The surface that this binder covered was a patch of exposed beta strands, with helices and loops along its edge. The strands offered valine and threonine side chains, while the edge carried a histidine and several acidic residues. This patch belonged to a bacterial target, the transcription regulator PadR N-terminal domain-containing protein.

The target's sequence was: MAREQFQTLTEPMYYILLSLMEECCGVDIMEKVETISAGRVKVGPGTLYAMLSKFEENHIIVKTAEIGRRKSYVITDLGKEMVEKEYKRLRIMAEDGERYFRKKI

The binder, a helical miniprotein of 89 residues, started as: MSEEERRELRKNLVLKAYRIIQKVKDKEKQREMLDMLQERIKGGITVEELAILVKELYEAAKRKDPEKMAKILEEMGKKVEERRRAAAQ

Folding the sequences together gives this model.
Amino acid sequence: MAREQFQTLTEPMYYILLSLMEECCGVDIMEKVETISAGRVKVGPGTLYAMLSKFEENHIIVKTAEIGRRKSYVITDLGKEMVEKEYKRLRIMAEDGERYFRKKI
Amino acid sequence: MSEEERRELRKNLVLKAYRIIQKVKDKEKQREMLDMLQERIKGGITVEELAILVKELYEAAKRKDPEKMAKILEEMGKKVEERRRAAAQ
């Protein structure tokens, strides 16, 4: 099943999908990823468009407009579910680690 | 309707169609219908056609009739293709 290849999200995938919680075009996606991640994550155009293509093929995002070469996308409910599941997984991992680093973190 | 309002309406209709189809429990049938929807979007479905599609999908989904939903998508695909061919002549 195509969905099984997205059981967890890489860091770039996670931030790309966060940037698409509202409709966004390609150039703006790169900027939003960097802004949301406070500079920790940067995604180049080639990597971005490869990921967008894969997300679209699997109905994780949908193209909502194409004006000339400018394509706009937004996350679907399926994509939102995937991001939320990953968010919860990361929270659990962080919580599990907390007992080894608490008082200083 | 302004160009901006038309674009916003299109976005909302596309998302609503996806939302309706993604509630279908049979994952194989759900995927098939999402693929069909994507093809209609790439094929140049208009905002007016999308509105009709969303209405018909919603009604069929309320009756929990995924076979009817798939038929609705097939019929819309034929309409979009026929309109595209007529415009090319």

Its first helix lay across the strands, and its second ran beside the target's H59 loop. Every structure and binding outcome here came from a predictive model, and none was measured experimentally. Each mutant was made from, and compared with, the best sequence up to that point, which we'll call the working design.

We begin in the binder's first helix with L15S, which scored far below the working design. The leucine had rested against V74 on a target strand, and with serine the model could not place the binder reliably. A small polar side chain probably left that hydrophobic spot uncovered.

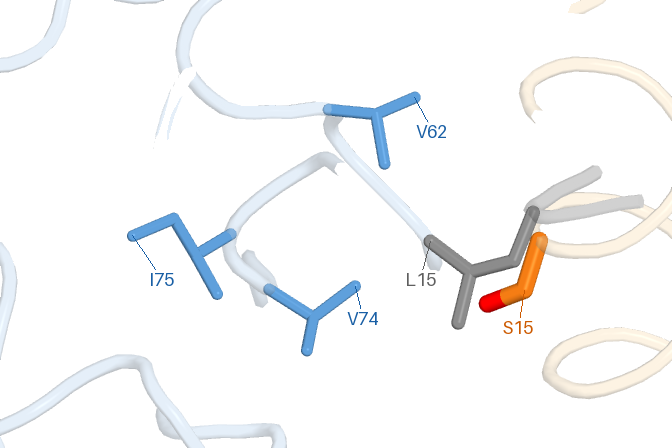
L15S is shown with the old side chain in gray, the new one in orange, and target residues V62, V74 and I75 in blue. Only one of the repeated predictions is pictured each time, with dashes for its possible hydrogen bonds; only those that persist from model to model count as bonds in the text.

A turn along the same helix, Y18S reduced predicted binding. The tyrosine had lain against the target's H59, V62 and T76 and formed a hydrogen bond to H59. Serine only grazed T76, which suggests that a hydroxyl was of little use without the ring that gave it reach and surface.

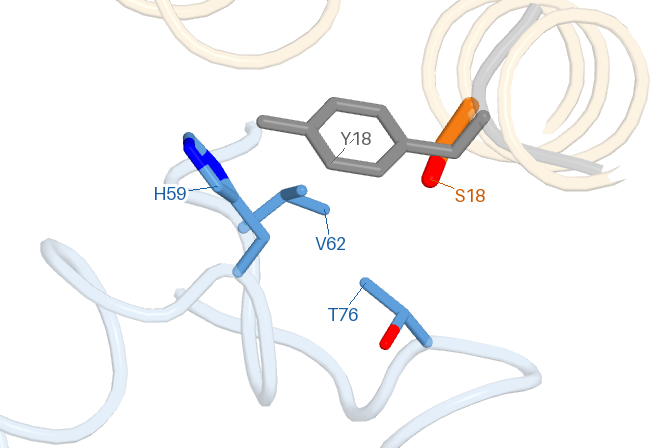
Y18S is shown with target residues H59, V62 and T76.

In the second helix, the predicted effect of Q38Y was negative. Glutamine had touched the target's H59 and hydrogen-bonded to the backbone of E56. Tyrosine leaned on E56, E57 and H59 without that bond, and the binder's Y18 lost both its hydrogen bond to H59 and its contact with T76. The rigid ring may have disturbed its neighbor.

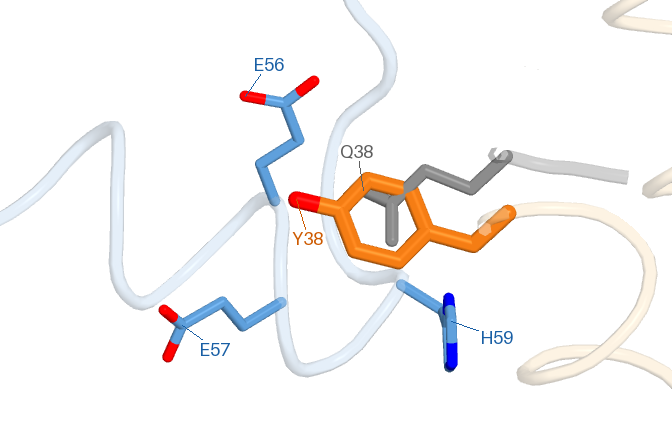
Q38Y appears beside the target's E56, E57 and H59.

D35S, also in the second helix, made the design less likely to bind, by the model. Aspartate and serine both hydrogen-bonded to the target's H59. Elsewhere, the binder's Q38 lost touch with H59, while its V14 picked up the target's T64. Perhaps a carboxylate suited the histidine better, though the contacts did not settle the question.

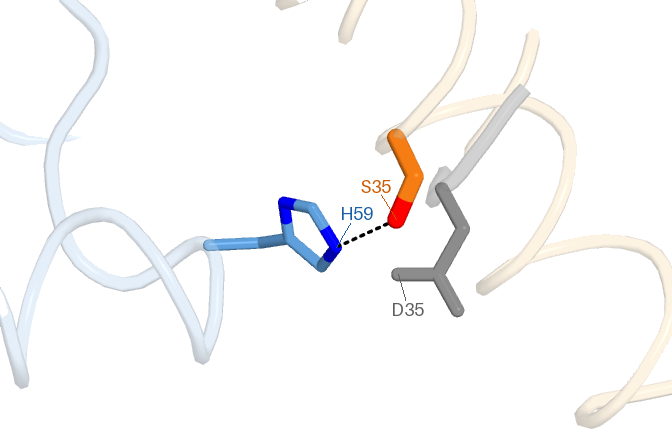
D35S is drawn with the target's H59.

One turn earlier, R31W left predicted binding about unchanged. Arginine had donated a hydrogen bond to the backbone of the target's E57, whereas tryptophan spread over R3, N58 and H59. The exchange of a polar bond for packing seems to have been roughly even, and arginine stayed.

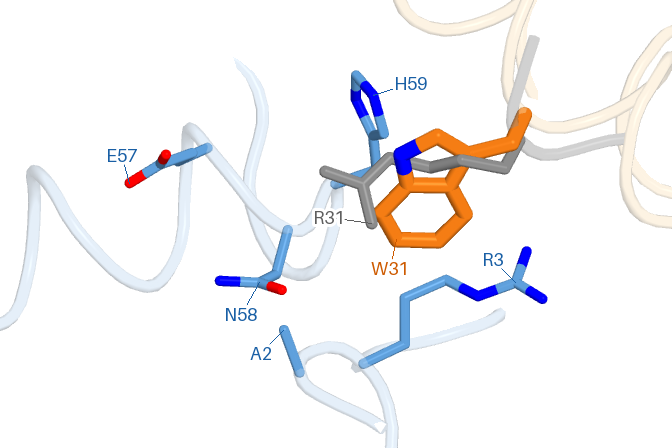
R31W is shown among target residues A2, R3, E57, N58 and H59.

The Q38R mutant scored about level with the working design and was not kept. In place of glutamine's hydrogen bond to the target's E56 backbone, arginine bonded to the E57 backbone and to H59, while lying along E56 and H59. Set beside the tyrosine result, this suggested that the position suited a flexible hydrogen-bond donor.

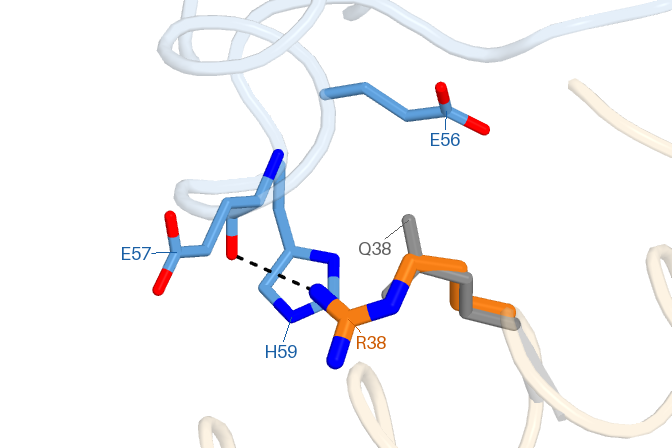
Q38R appears with the target's E56, E57 and H59.

Back in the first helix, R19Q had an essentially neutral predicted effect. Arginine had formed a salt bridge with D77 on a target helix, and glutamine simply rested against that aspartate. The charge pair was apparently dispensable, but with nothing gained, the working design kept R19.

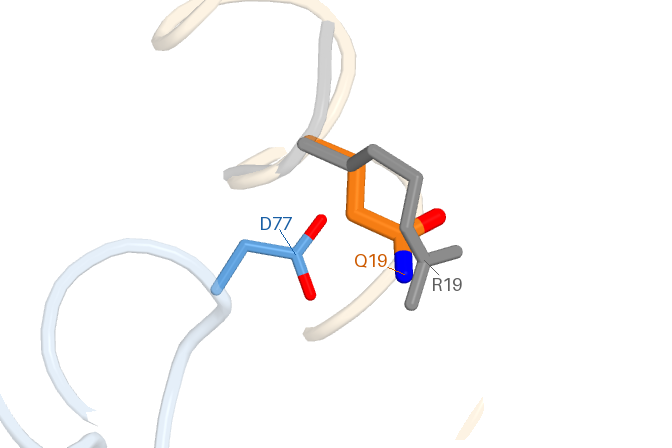
R19Q is drawn next to the target's D77.

With K11H, predicted binding was sharply reduced. This first-helix lysine had stretched along the target's E23, in a loop, and T64, in a strand. The histidine mutant gave no trustworthy complex to inspect. A shorter, stiffer and mostly uncharged side chain plausibly could not match lysine's reach or its positive charge near the glutamate.

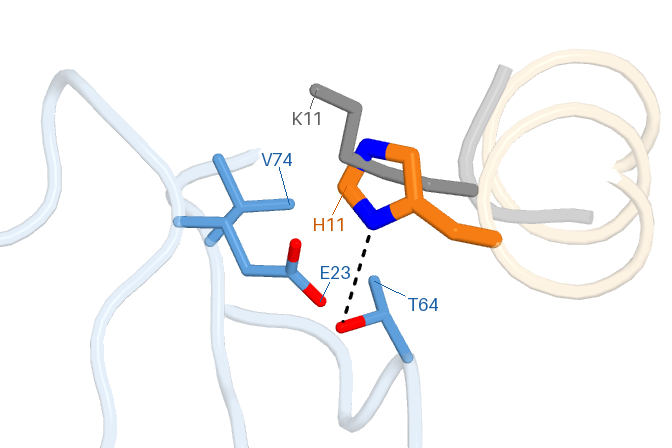
K11H is shown with target residues E23, T64 and V74.

The R19K mutant was about as likely to bind as the working design, by the model. Lysine preserved the salt bridge that arginine had made with the target's D77, so one long, basic side chain seemed able to stand in for the other. The substitution was not carried forward.

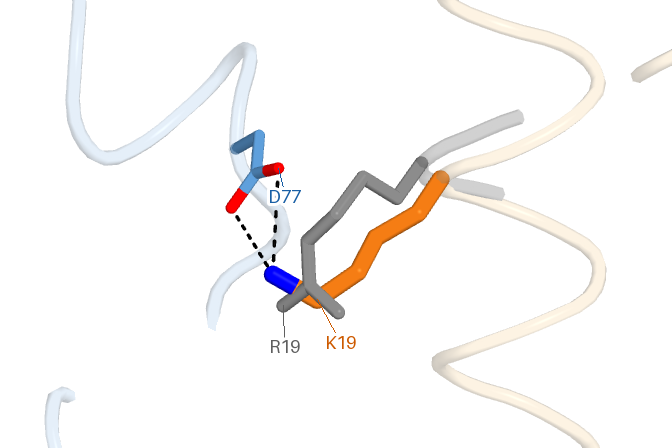
R19K appears beside the target's D77.

R10E, a charge reversal in the first helix, scored below the working design. Arginine had only brushed the target's T64, yet with glutamate the binder's placement became uncertain. So light a contact hardly explained the result, although added negative charge may have been unwelcome near a surface bearing several acidic residues.

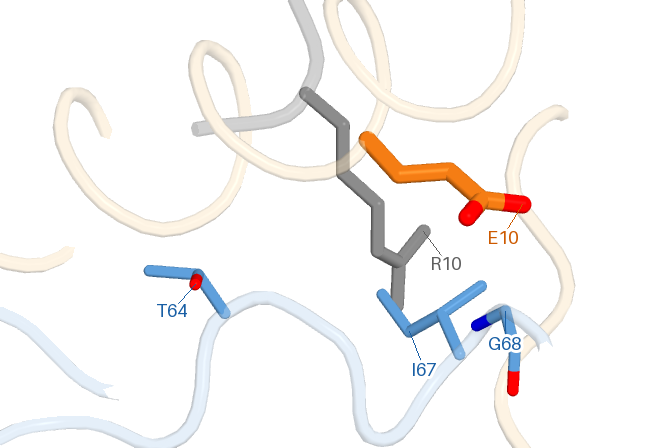
R10E is drawn with target residues T64, I67 and G68.

V14I, in the middle of the first helix, improved predicted binding. Valine had sat against the target's V62, and isoleucine held that contact while extending to T64 on the same strand. The extra carbon probably filled a little spare room while preserving the branched, hydrophobic shape. I14 became part of the working design.

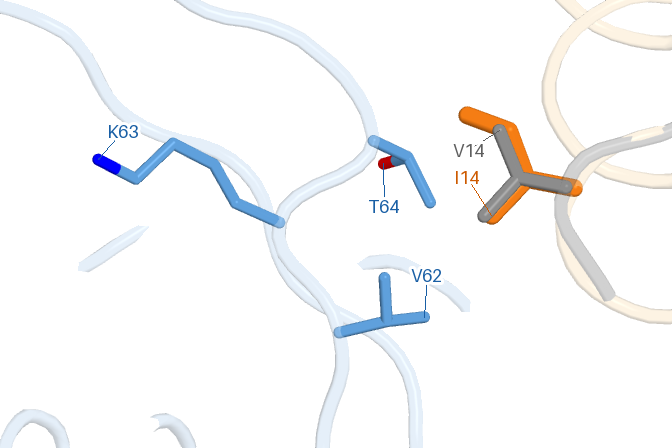
V14I is shown against the target's V62, K63 and T64.

On this new background, R31W was tried again, and its predicted effect was negligible. Arginine's hydrogen bond to the target's E57 backbone here came with a nearby like charge, the target's R3. Tryptophan gave up both and once more covered R3, N58 and H59. Gains and losses presumably cancelled, and R31 remained.

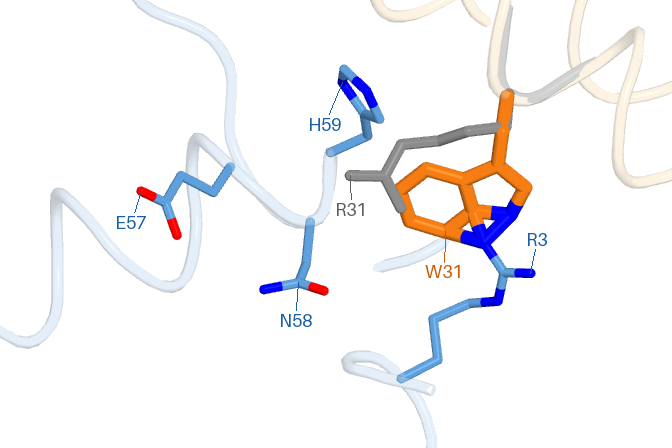
R31W appears with target residues R3, E57, N58 and H59.

By the model, R19N made binding less likely. Asparagine replaced arginine's salt bridge to the target's D77 with hydrogen bonds to that residue's side chain and backbone, but the binder's Y18 lost its bond to H59. Since glutamine had been tolerated, loss of charge alone was an unlikely cause. The shorter asparagine may have shifted the helix in reaching D77.

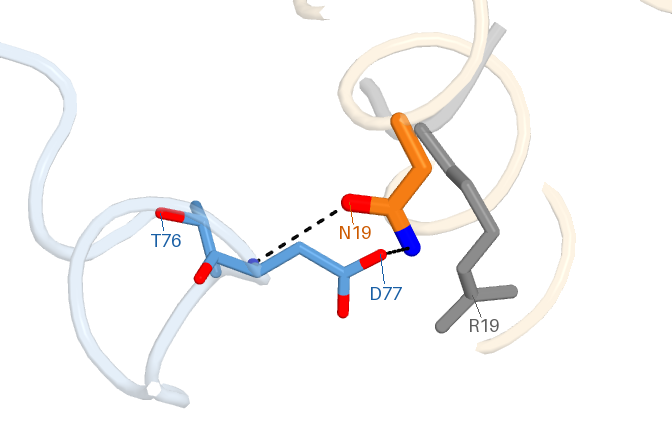
R19N is drawn beside the target's T76 and D77.

Next door, Y18L had a strongly negative predicted effect. Leucine retained tyrosine's contacts with the target's V62 and T76 but no longer engaged H59, and the binder's Q38 lost its bond to the E56 backbone. Both replacements at this position thus pointed to the importance of reaching H59. The contacts did not explain why leucine brought a steeper fall than serine had.

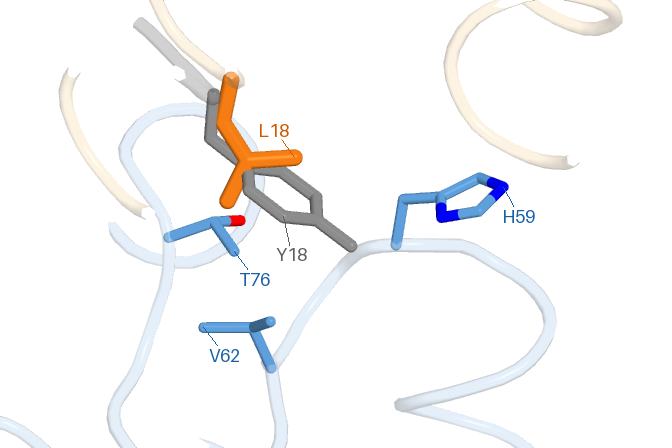
Y18L is shown with the target's H59, V62 and T76.

K42Y, near the end of the second helix, scored above the working design. Lysine had scarcely reached the target's E56. Tyrosine hydrogen-bonded to that glutamate and settled against both it and the target's K63. A ring tipped with a hydroxyl likely suited these residues because they offered carbon stems to lie on as well as polar ends. Y42 was carried forward alongside I14.

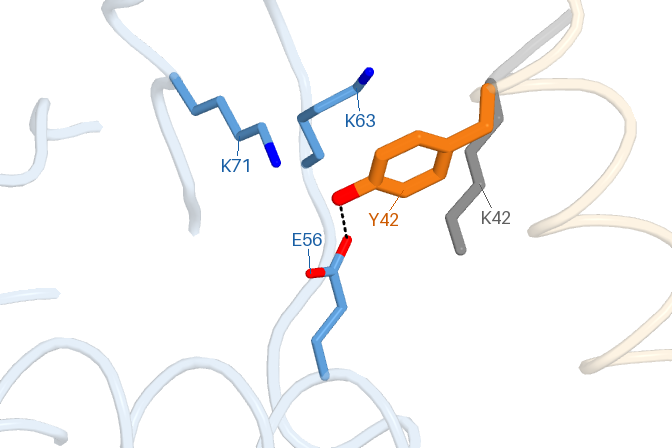
K42Y appears among target residues E56, K63 and K71.

In the first helix, I14W greatly reduced predicted binding. Isoleucine had fitted against the target's V62 and T64, and with tryptophan the model found no convincing arrangement of the two proteins. Taken together, valine, isoleucine and tryptophan suggested a space with room for one more carbon but too little for a double ring. I14 was retained.

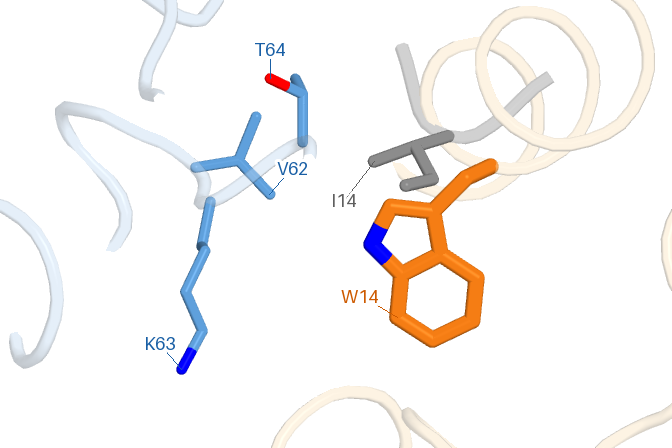
I14W is drawn with the target's V62, K63 and T64.

For L34M, in the second helix, the predicted effect was positive. Leucine had touched the target's H59, and methionine kept that contact while reaching L78 on a target helix. New hydrogen bonds also ran from the binder's Q22 to the target's E81, and from the binder's D35 backbone to H59. The longer, unbranched side chain may have let the surfaces settle closer, and it joined the working design.

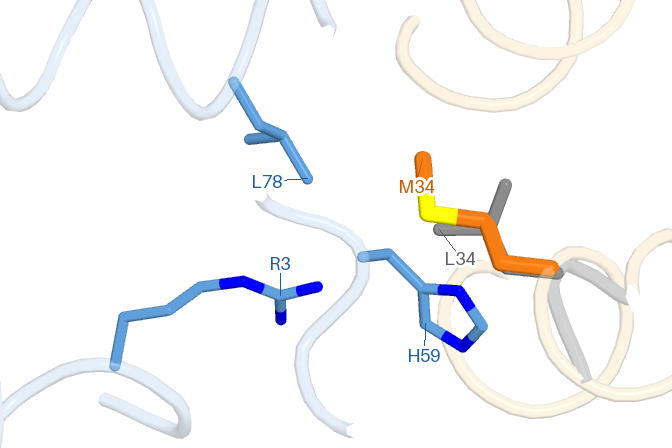
L34M is shown with target residues R3, H59 and L78.

That left a best design carrying V14I, L34M and K42Y. It scored far above the starting sequence, and its interface was predicted with confidence.

Its sequence was: MSEEERRELRKNLILKAYRIIQKVKDKEKQREMMDMLQERIYGGITVEELAILVKELYEAAKRKDPEKMAKILEEMGKKVEERRRAAAQ

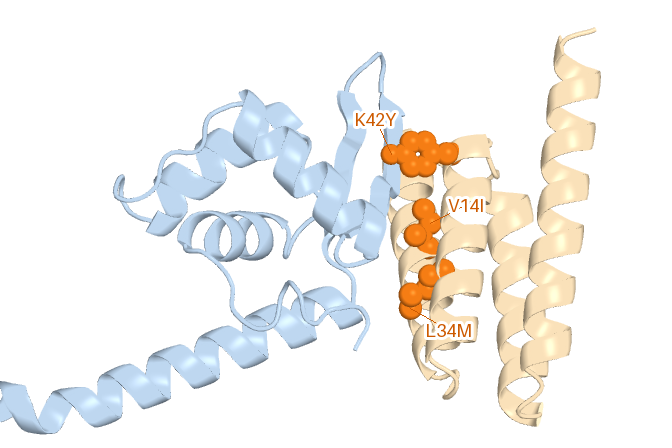
The whole final complex is shown with the target in pale blue, the binder in pale orange, and the side chains changed by V14I, L34M and K42Y as orange spheres.

So what did this target want from a binder? Along the first helix, the predictions favored medium-sized hydrophobic side chains over the strands, with I14 on the target's V62 and T64 and L15 on its V74. Beside them they favored the long, basic R10 and K11, and a tyrosine at 18 that spanned from the target's V62 to H59.

On the second helix, they favored surrounding H59 while reaching outward from it. That meant a flexible methionine at 34 extending to the target's L78, aspartate at 35, a flexible donor such as glutamine or arginine at 38, and tyrosine at 42 against the target's E56 and K63. There was latitude at binder position 31, which accepted arginine or tryptophan, and at 19, where arginine, lysine and glutamine all served.

The predictions argued against serine at binder positions 15, 18 or 35, leucine at 18, the short asparagine at 19, glutamate at 10 and histidine at 11. They also disfavored tryptophan at 14 and tyrosine at 38, so added bulk seemed to help only where it reached more of the target without displacing the interactions around it.